Mutating a nanobody against TATA-box binding protein

The nanobody covered a largely hydrophobic stretch of beta sheet, together with its bordering loops, on the TATA-box binding protein (TBP) of Candidatus Micrarchaeota. All structures and outcomes described here were computed, and none was confirmed by experiment.

Target sequence: MVKAKNPKKVSKSKPVAKESVKERGNSSLDNPKINIQNIVVSADLHATIDLYSLSKDVKAVDYEPEQFPGAIFRVPESKAIILFKNGKMICTGSKTEKEVKEVLDYVSKVVSKFVVSLN

Starting nanobody: QVQLVESGGGSVQAGGSLRLSCAASGVLFNILAEGWFRQAPGKQREFVAAILTSDGDTYYADSVKGRFTITRDNAKNTMYLQMDSLKPEDTAVYYCNAIRLLSSGRYRFYWGQGTQVTVSS

Numbering runs sequentially along each chain and follows no antibody scheme. Every mutation was in the nanobody, within its binding loops CDR1, CDR2 and CDR3. Each design was built on and compared with the best so far, called the parent sequence.

The first design was p.Leu32Ser + p.Tyr107Glu + p.Phe109Pro. In CDR1, Leu32 had touched target Ala80 and Ile82; in CDR3, Tyr107 had hydrogen-bonded to target Asp62, and Phe109 had covered target Gln67 and Phe68. The variant was predicted to perform far worse than the parent sequence. No reliable pose emerged, plausibly because three large packing side chains were gone.

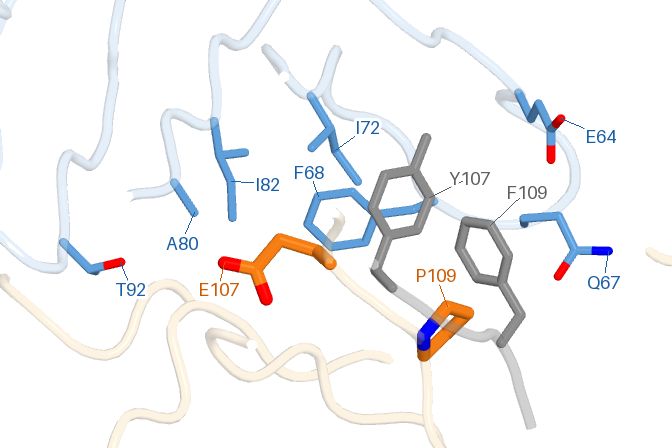
Mutations p.Tyr107Glu + p.Phe109Pro near target Gln67, Phe68 and Ile72, with old side chains gray, new ones orange and target residues blue. The close-ups each come from a single predicted structure, whose polar contacts are dashed; the description keeps to bonds found in a majority of the models.

In p.Ser54Arg + p.Leu101Val + p.Phe109Leu, the CDR2 serine had grazed target Val40 and Ile90, the CDR3 leucine had met target Ala80, and the phenylalanine target Gln67 and Phe68. Calculations indicated that these mutations disfavored complex formation. The pose was uncertain, so contacts offered no explanation.

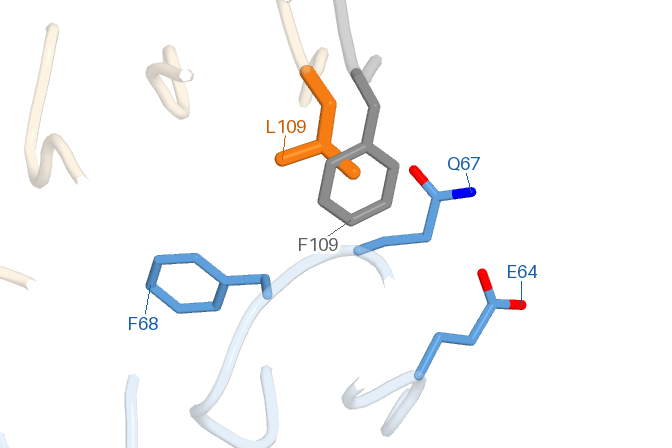
Mutation p.Phe109Leu beside target Glu64, Gln67 and Phe68.

Next, p.Ala33Lys + p.Tyr59Phe changed residues resting on target Phe68 and Phe84, respectively. The modelled interaction lost much of its strength. The nanobody could not be placed confidently; a long, charged lysine may not have fitted where alanine met an aromatic ring.

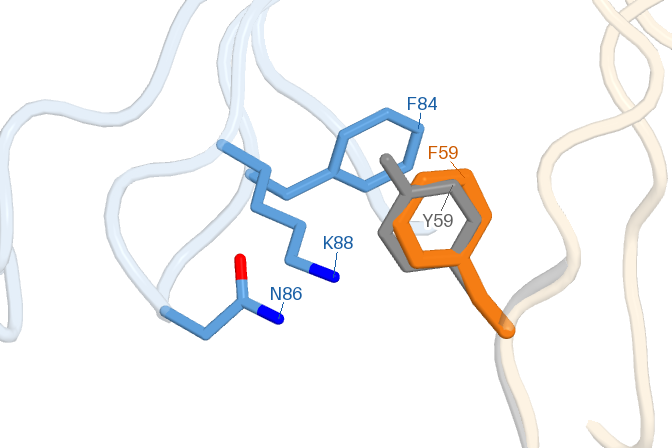
Mutation p.Tyr59Phe, laid onto the parent's pose, near target Phe84, Asn86 and Lys88.

Before p.Ala33Glu + p.Leu52Ala + p.Asn97Gly, Ala33 had touched target Phe68, Leu52 had met target Phe84 and Ile90, and Asn97 had hydrogen-bonded to the backbone of target Gln67. Predicted performance fell far below the parent's. No dependable pose was found, perhaps reflecting a buried charge and lost packing.

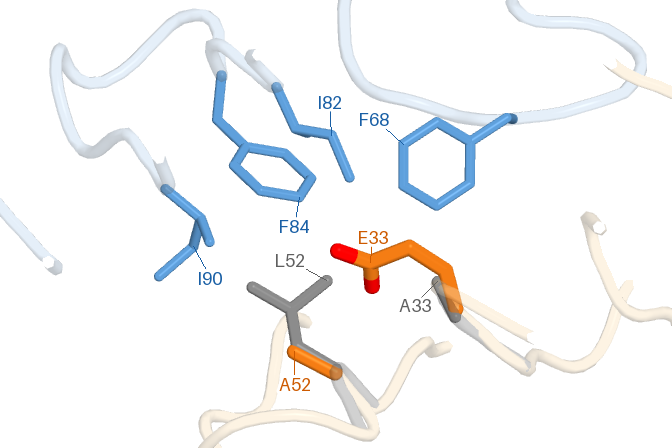
Mutations p.Ala33Glu + p.Leu52Ala, laid onto the parent's pose, near target Phe68, Phe84 and Ile90.

The design p.Leu52Asn + p.Asn97Ser + p.Phe109Ile replaced the same leucine and asparagine, plus the ring over target Gln67 and Phe68. It was calculated to disfavor binding. Its geometry was unresolved, but serine may have been too short for the backbone hydrogen bond.

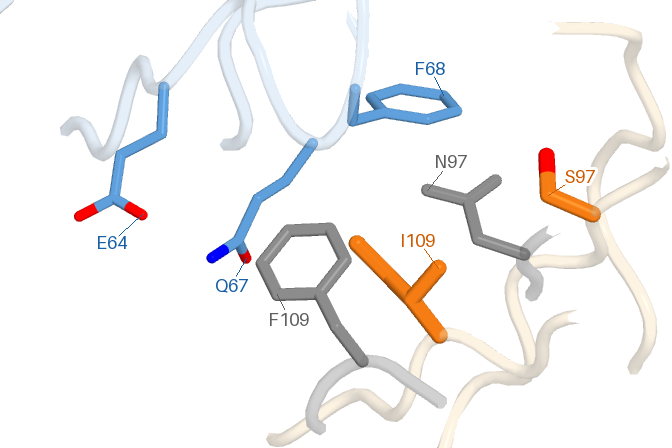
Mutations p.Asn97Ser + p.Phe109Ile near target Glu64, Gln67 and Phe68.

With p.Ser54Val + p.Asn97Lys + p.Gly105Ala, that asparagine changed alongside two light contacts: Ser54 near target Val40, and CDR3 Gly105 near target Arg74, Val75 and Lys79. The predicted interaction weakened greatly. Without a trustworthy pose, crowding by lysine was only a possible cause.

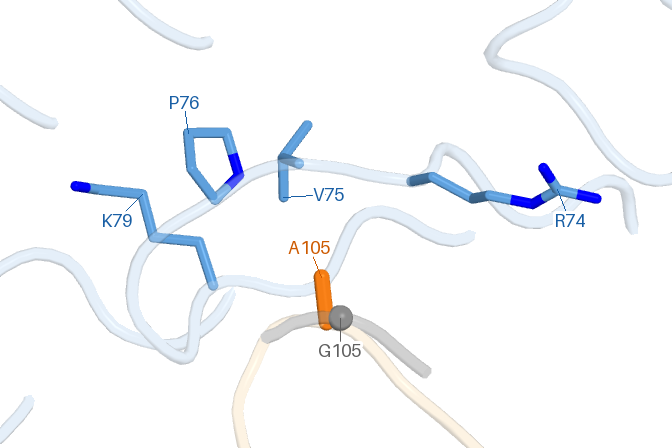
Mutation p.Gly105Ala near target Arg74, Val75, Pro76 and Lys79.

In p.Leu52Thr + p.Leu101Ile + p.Phe109Ile, Leu52 had lain against target Phe84 and Ile90, Leu101 against target Ala80, and Phe109 against target Gln67 and Phe68. The variant was predicted to perform far better and became the parent sequence. Thr52 kept both partners, Ile101 added target Thr92, and Ile109 retained only target Gln67. Elsewhere, nanobody Leu32 reached target Thr92 and the nanobody's Ser103 backbone bonded to target Ser78, although framework Trp111 lost its hydrogen bond. The three beta-branched side chains, being conformationally restricted, may together have seated the loops better.

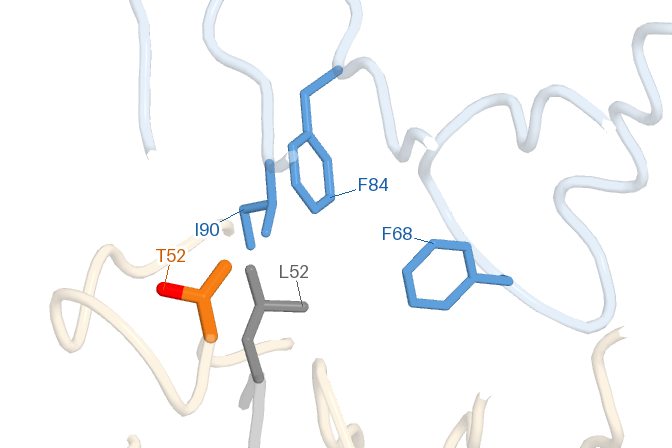
Mutation p.Leu52Thr among target Phe68, Phe84 and Ile90.

Then p.Gly105Gln + p.Ile109Val altered a glycine skimming target Ser78 to Ala80 and the isoleucine on target Gln67. Calculations indicated that this strongly disfavored the complex. Both new residues made only glancing contact, and the bond to target Ser78 disappeared, suggesting that CDR3 had shifted.

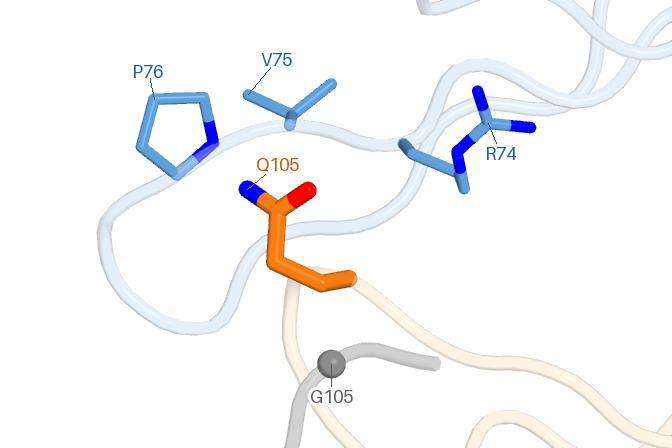
Mutation p.Gly105Gln near target Arg74, Val75 and Pro76, with the parent laid onto the new pose.

The pair p.Leu32Gly + p.Tyr107Met removed a leucine on target Ile82 and Thr92 and a tyrosine on target Asp62 and Ile72. The computed interaction was much weaker. No clear pose remained, possibly because glycine offered no side chain and methionine no ring.

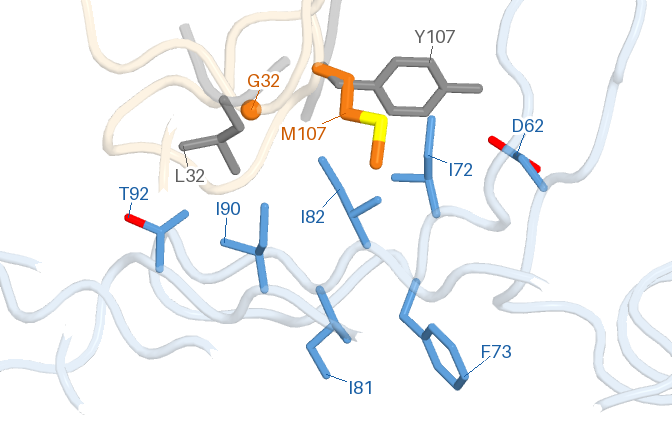
Mutations p.Leu32Gly + p.Tyr107Met, laid onto the parent's pose, near target Asp62, Ile72, Ile82 and Thr92.

For p.Ala33Val + p.Tyr59Arg + p.Ile101Pro, the former target partners were, in order, Phe68, Phe84, and Ala80 with Thr92. The variant performed far worse in the prediction. Its placement was unreliable; proline may have distorted CDR3, though either companion mutation could have contributed.

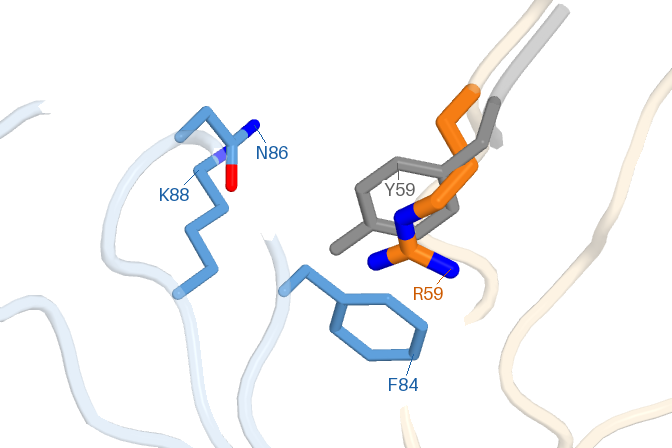
Mutation p.Tyr59Arg near target Phe84, Asn86 and Lys88.

In p.Phe29Leu + p.Ile101Val + p.Ile109Val, Phe29 had lacked a steady contact, while the isoleucines had covered target Ala80, Thr92 and Gln67. Complex formation was calculated to be far less favorable. The valines held target Ala80 and Gln67 but missed Thr92, and hydrogen bonds to target Ser78 and Asp62 vanished. Shorter side chains probably loosened CDR3.

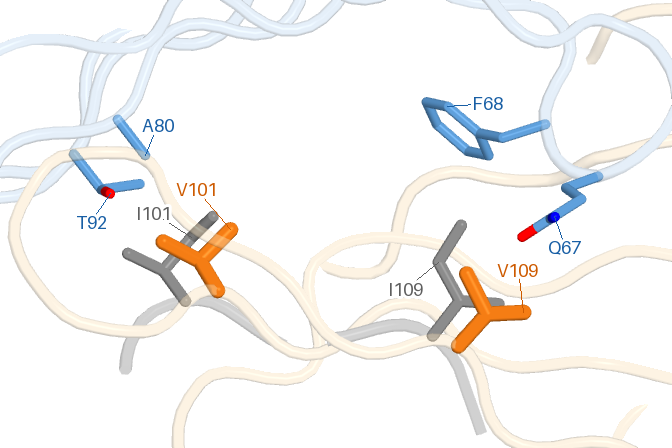
Mutations p.Ile101Val + p.Ile109Val with target Gln67, Phe68, Ala80 and Thr92.

The design p.Asn97Glu + p.Gly105Gln replaced the amide bonded to target Gln67 and the glycine near target Lys79. The modelled interaction lost considerable strength. Gln105 bonded to the backbone of target Val75 and Lys79, but Glu97 scarcely reached the target, and nanobody Ala50 left target Pro69. The added bonds apparently could not offset those losses.

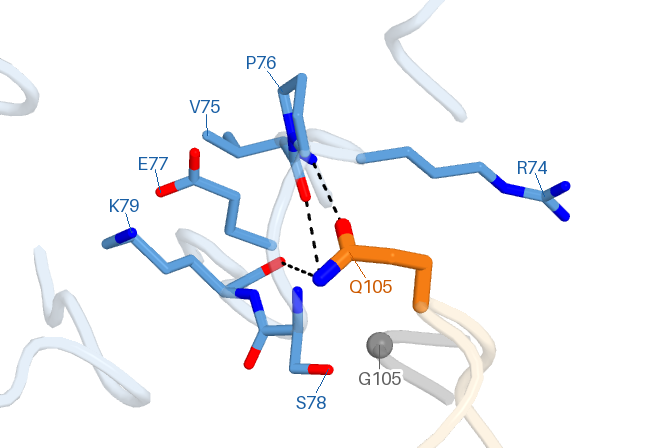
Mutation p.Gly105Gln beside target residues Arg74 to Lys79.

Before p.Ala50Leu + p.Tyr107Arg, the CDR2 alanine had touched target Pro69, and the tyrosine target Asp62 and Ile72. Predicted performance dropped sharply. Leu50 added target Phe68 and Phe84, and Arg107 traded target Asp62 for a salt bridge with Glu64. However, nanobody Ile99 and Ile101 lost target Ile72 and Thr92, respectively, so the new side chains may have displaced existing packing.

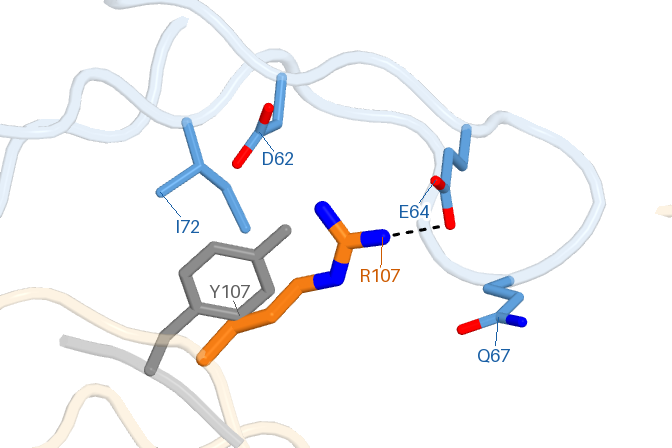
Mutation p.Tyr107Arg near target Asp62, Glu64 and Ile72.

Next, p.Ser54Ala + p.Ile101Leu + p.Gly105Tyr changed residues brushing target Val40 and Lys79, plus the isoleucine on target Ala80 and Thr92. Calculations showed binding to be heavily disfavored. Ala54 met target Val40 and Tyr105 covered target Arg74 to Pro76, but nanobody positions 32 and 101 both lost target Thr92, which perhaps mattered more.

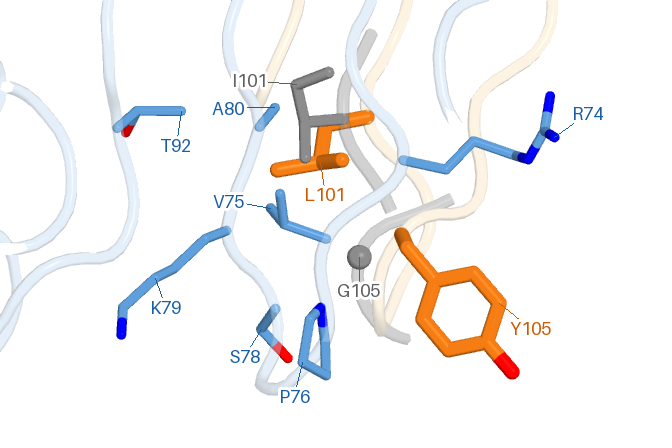
Mutations p.Ile101Leu + p.Gly105Tyr near target Arg74, Pro76, Ala80 and Thr92.

In p.Ile99Leu + p.Ser103Pro, both in CDR3, the isoleucine had rested on target Phe68 and Ile72, and the serine backbone had bonded to target Ser78. The predicted interaction gained greatly in strength, making this the parent sequence. Leu99 kept both partners and added target Ile82, while Pro103 preserved the bond. Fuller packing, a stiffer loop or both could have been responsible.

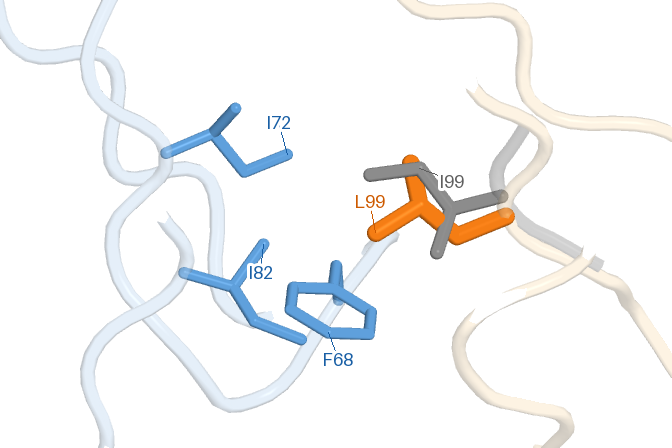
Mutation p.Ile99Leu among target Phe68, Ile72 and Ile82.

The pair p.Asp57Ser + p.Tyr107His involved a salt bridge to target Lys88 and a hydrogen bond to target Asp62. It was predicted to perform on par with the parent sequence, which was retained. Both links disappeared, but His107 still lay on target Ile72, and a new bond from nanobody Ser54 to target Ser42 may have compensated.

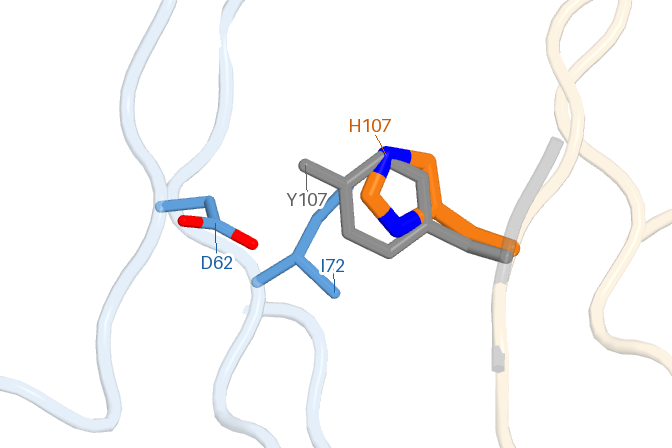
Mutation p.Tyr107His beside target Asp62 and Ile72.

With p.Thr52Ser + p.Pro103Gln + p.Ile109Phe, the threonine had touched target Phe84 and Ile90, the proline target Ser78, and the isoleucine target Gln67. The calculated complex was far less favorable. Phe109 regained target Phe68, but Ser52 and Gln103 made only faint contact. Losing threonine's methyl group and proline's rigidity may have loosened the fit.

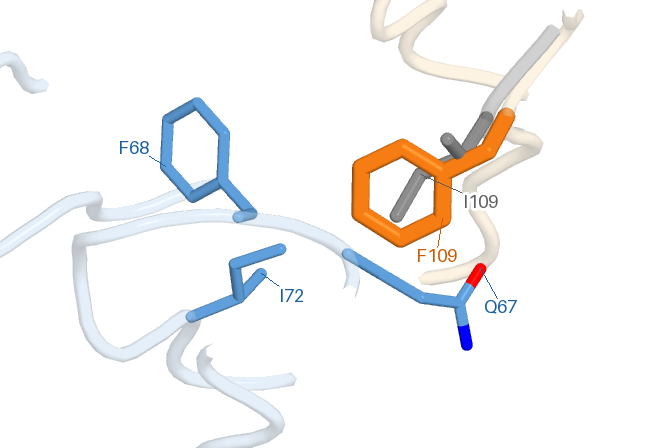
Mutation p.Ile109Phe near target Gln67, Phe68 and Ile72.

In p.Asn30Gly + p.Leu32Gln + p.Ser54Leu, Asn30 had made no consistent contact, Leu32 had touched target Thr92, and Ser54 target Val10. The modelled interaction gained strength, and these mutations were kept. Leu54 spread over target Val40, Val41 and Ser42, and Gln32 met target Ile82 and Thr92. Nanobody Ile101 exchanged target Thr92 for Ile82, while nanobody Pro103 lost its bond. Wider coverage of the sheet probably helped.

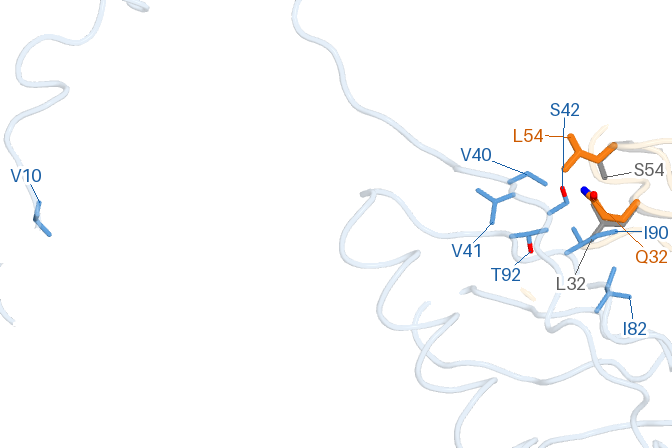
Mutations p.Leu32Gln + p.Ser54Leu near target Val40, Val41, Ser42, Ile82 and Thr92.

That design was the best overall, predicted to bind far better than the start. It carried p.Asn30Gly + p.Leu32Gln + p.Leu52Thr + p.Ser54Leu + p.Ile99Leu + p.Leu101Ile + p.Ser103Pro + p.Phe109Ile.

Final nanobody: QVQLVESGGGSVQAGGSLRLSCAASGVLFGIQAEGWFRQAPGKQREFVAAITTLDGDTYYADSVKGRFTITRDNAKNTMYLQMDSLKPEDTAVYYCNALRILPSGRYRIYWGQGTQVTVSS

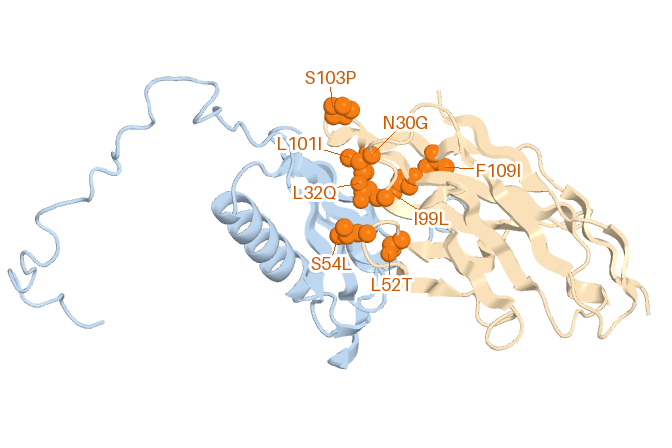
The final complex, with the target pale blue, the nanobody pale orange and side chains differing from the start as orange spheres.

Because mutations always came in groups, individual preferences remained inferences. The predictions favored medium-sized nanobody side chains across the target's sheet: Thr52 on target Phe84 and Ile90, Leu54 on target Val40 to Ser42, Leu99 among target Phe68, Ile72 and Ile82, and Gln32 and Ile101 around target Ile82. For the target loop from Glu66 to Pro69, they favored small nanobody residues at 33 and 50, the hydrogen-bonding amide of Asn97, and Ile109, supported by framework Phe37, Phe47 and Trp111. In CDR3, they also favored proline at 103, glycine at 105 and an aromatic ring at 107.

The predictions disfavored designs that enlarged nanobody Ala33, Ala50 or Gly105, replaced Asn97, put very small residues at 32 or 52, or trimmed Ile101 or Ile109 to valine. Extra contacts around the target's loops did not help when packing across the sheet was given up.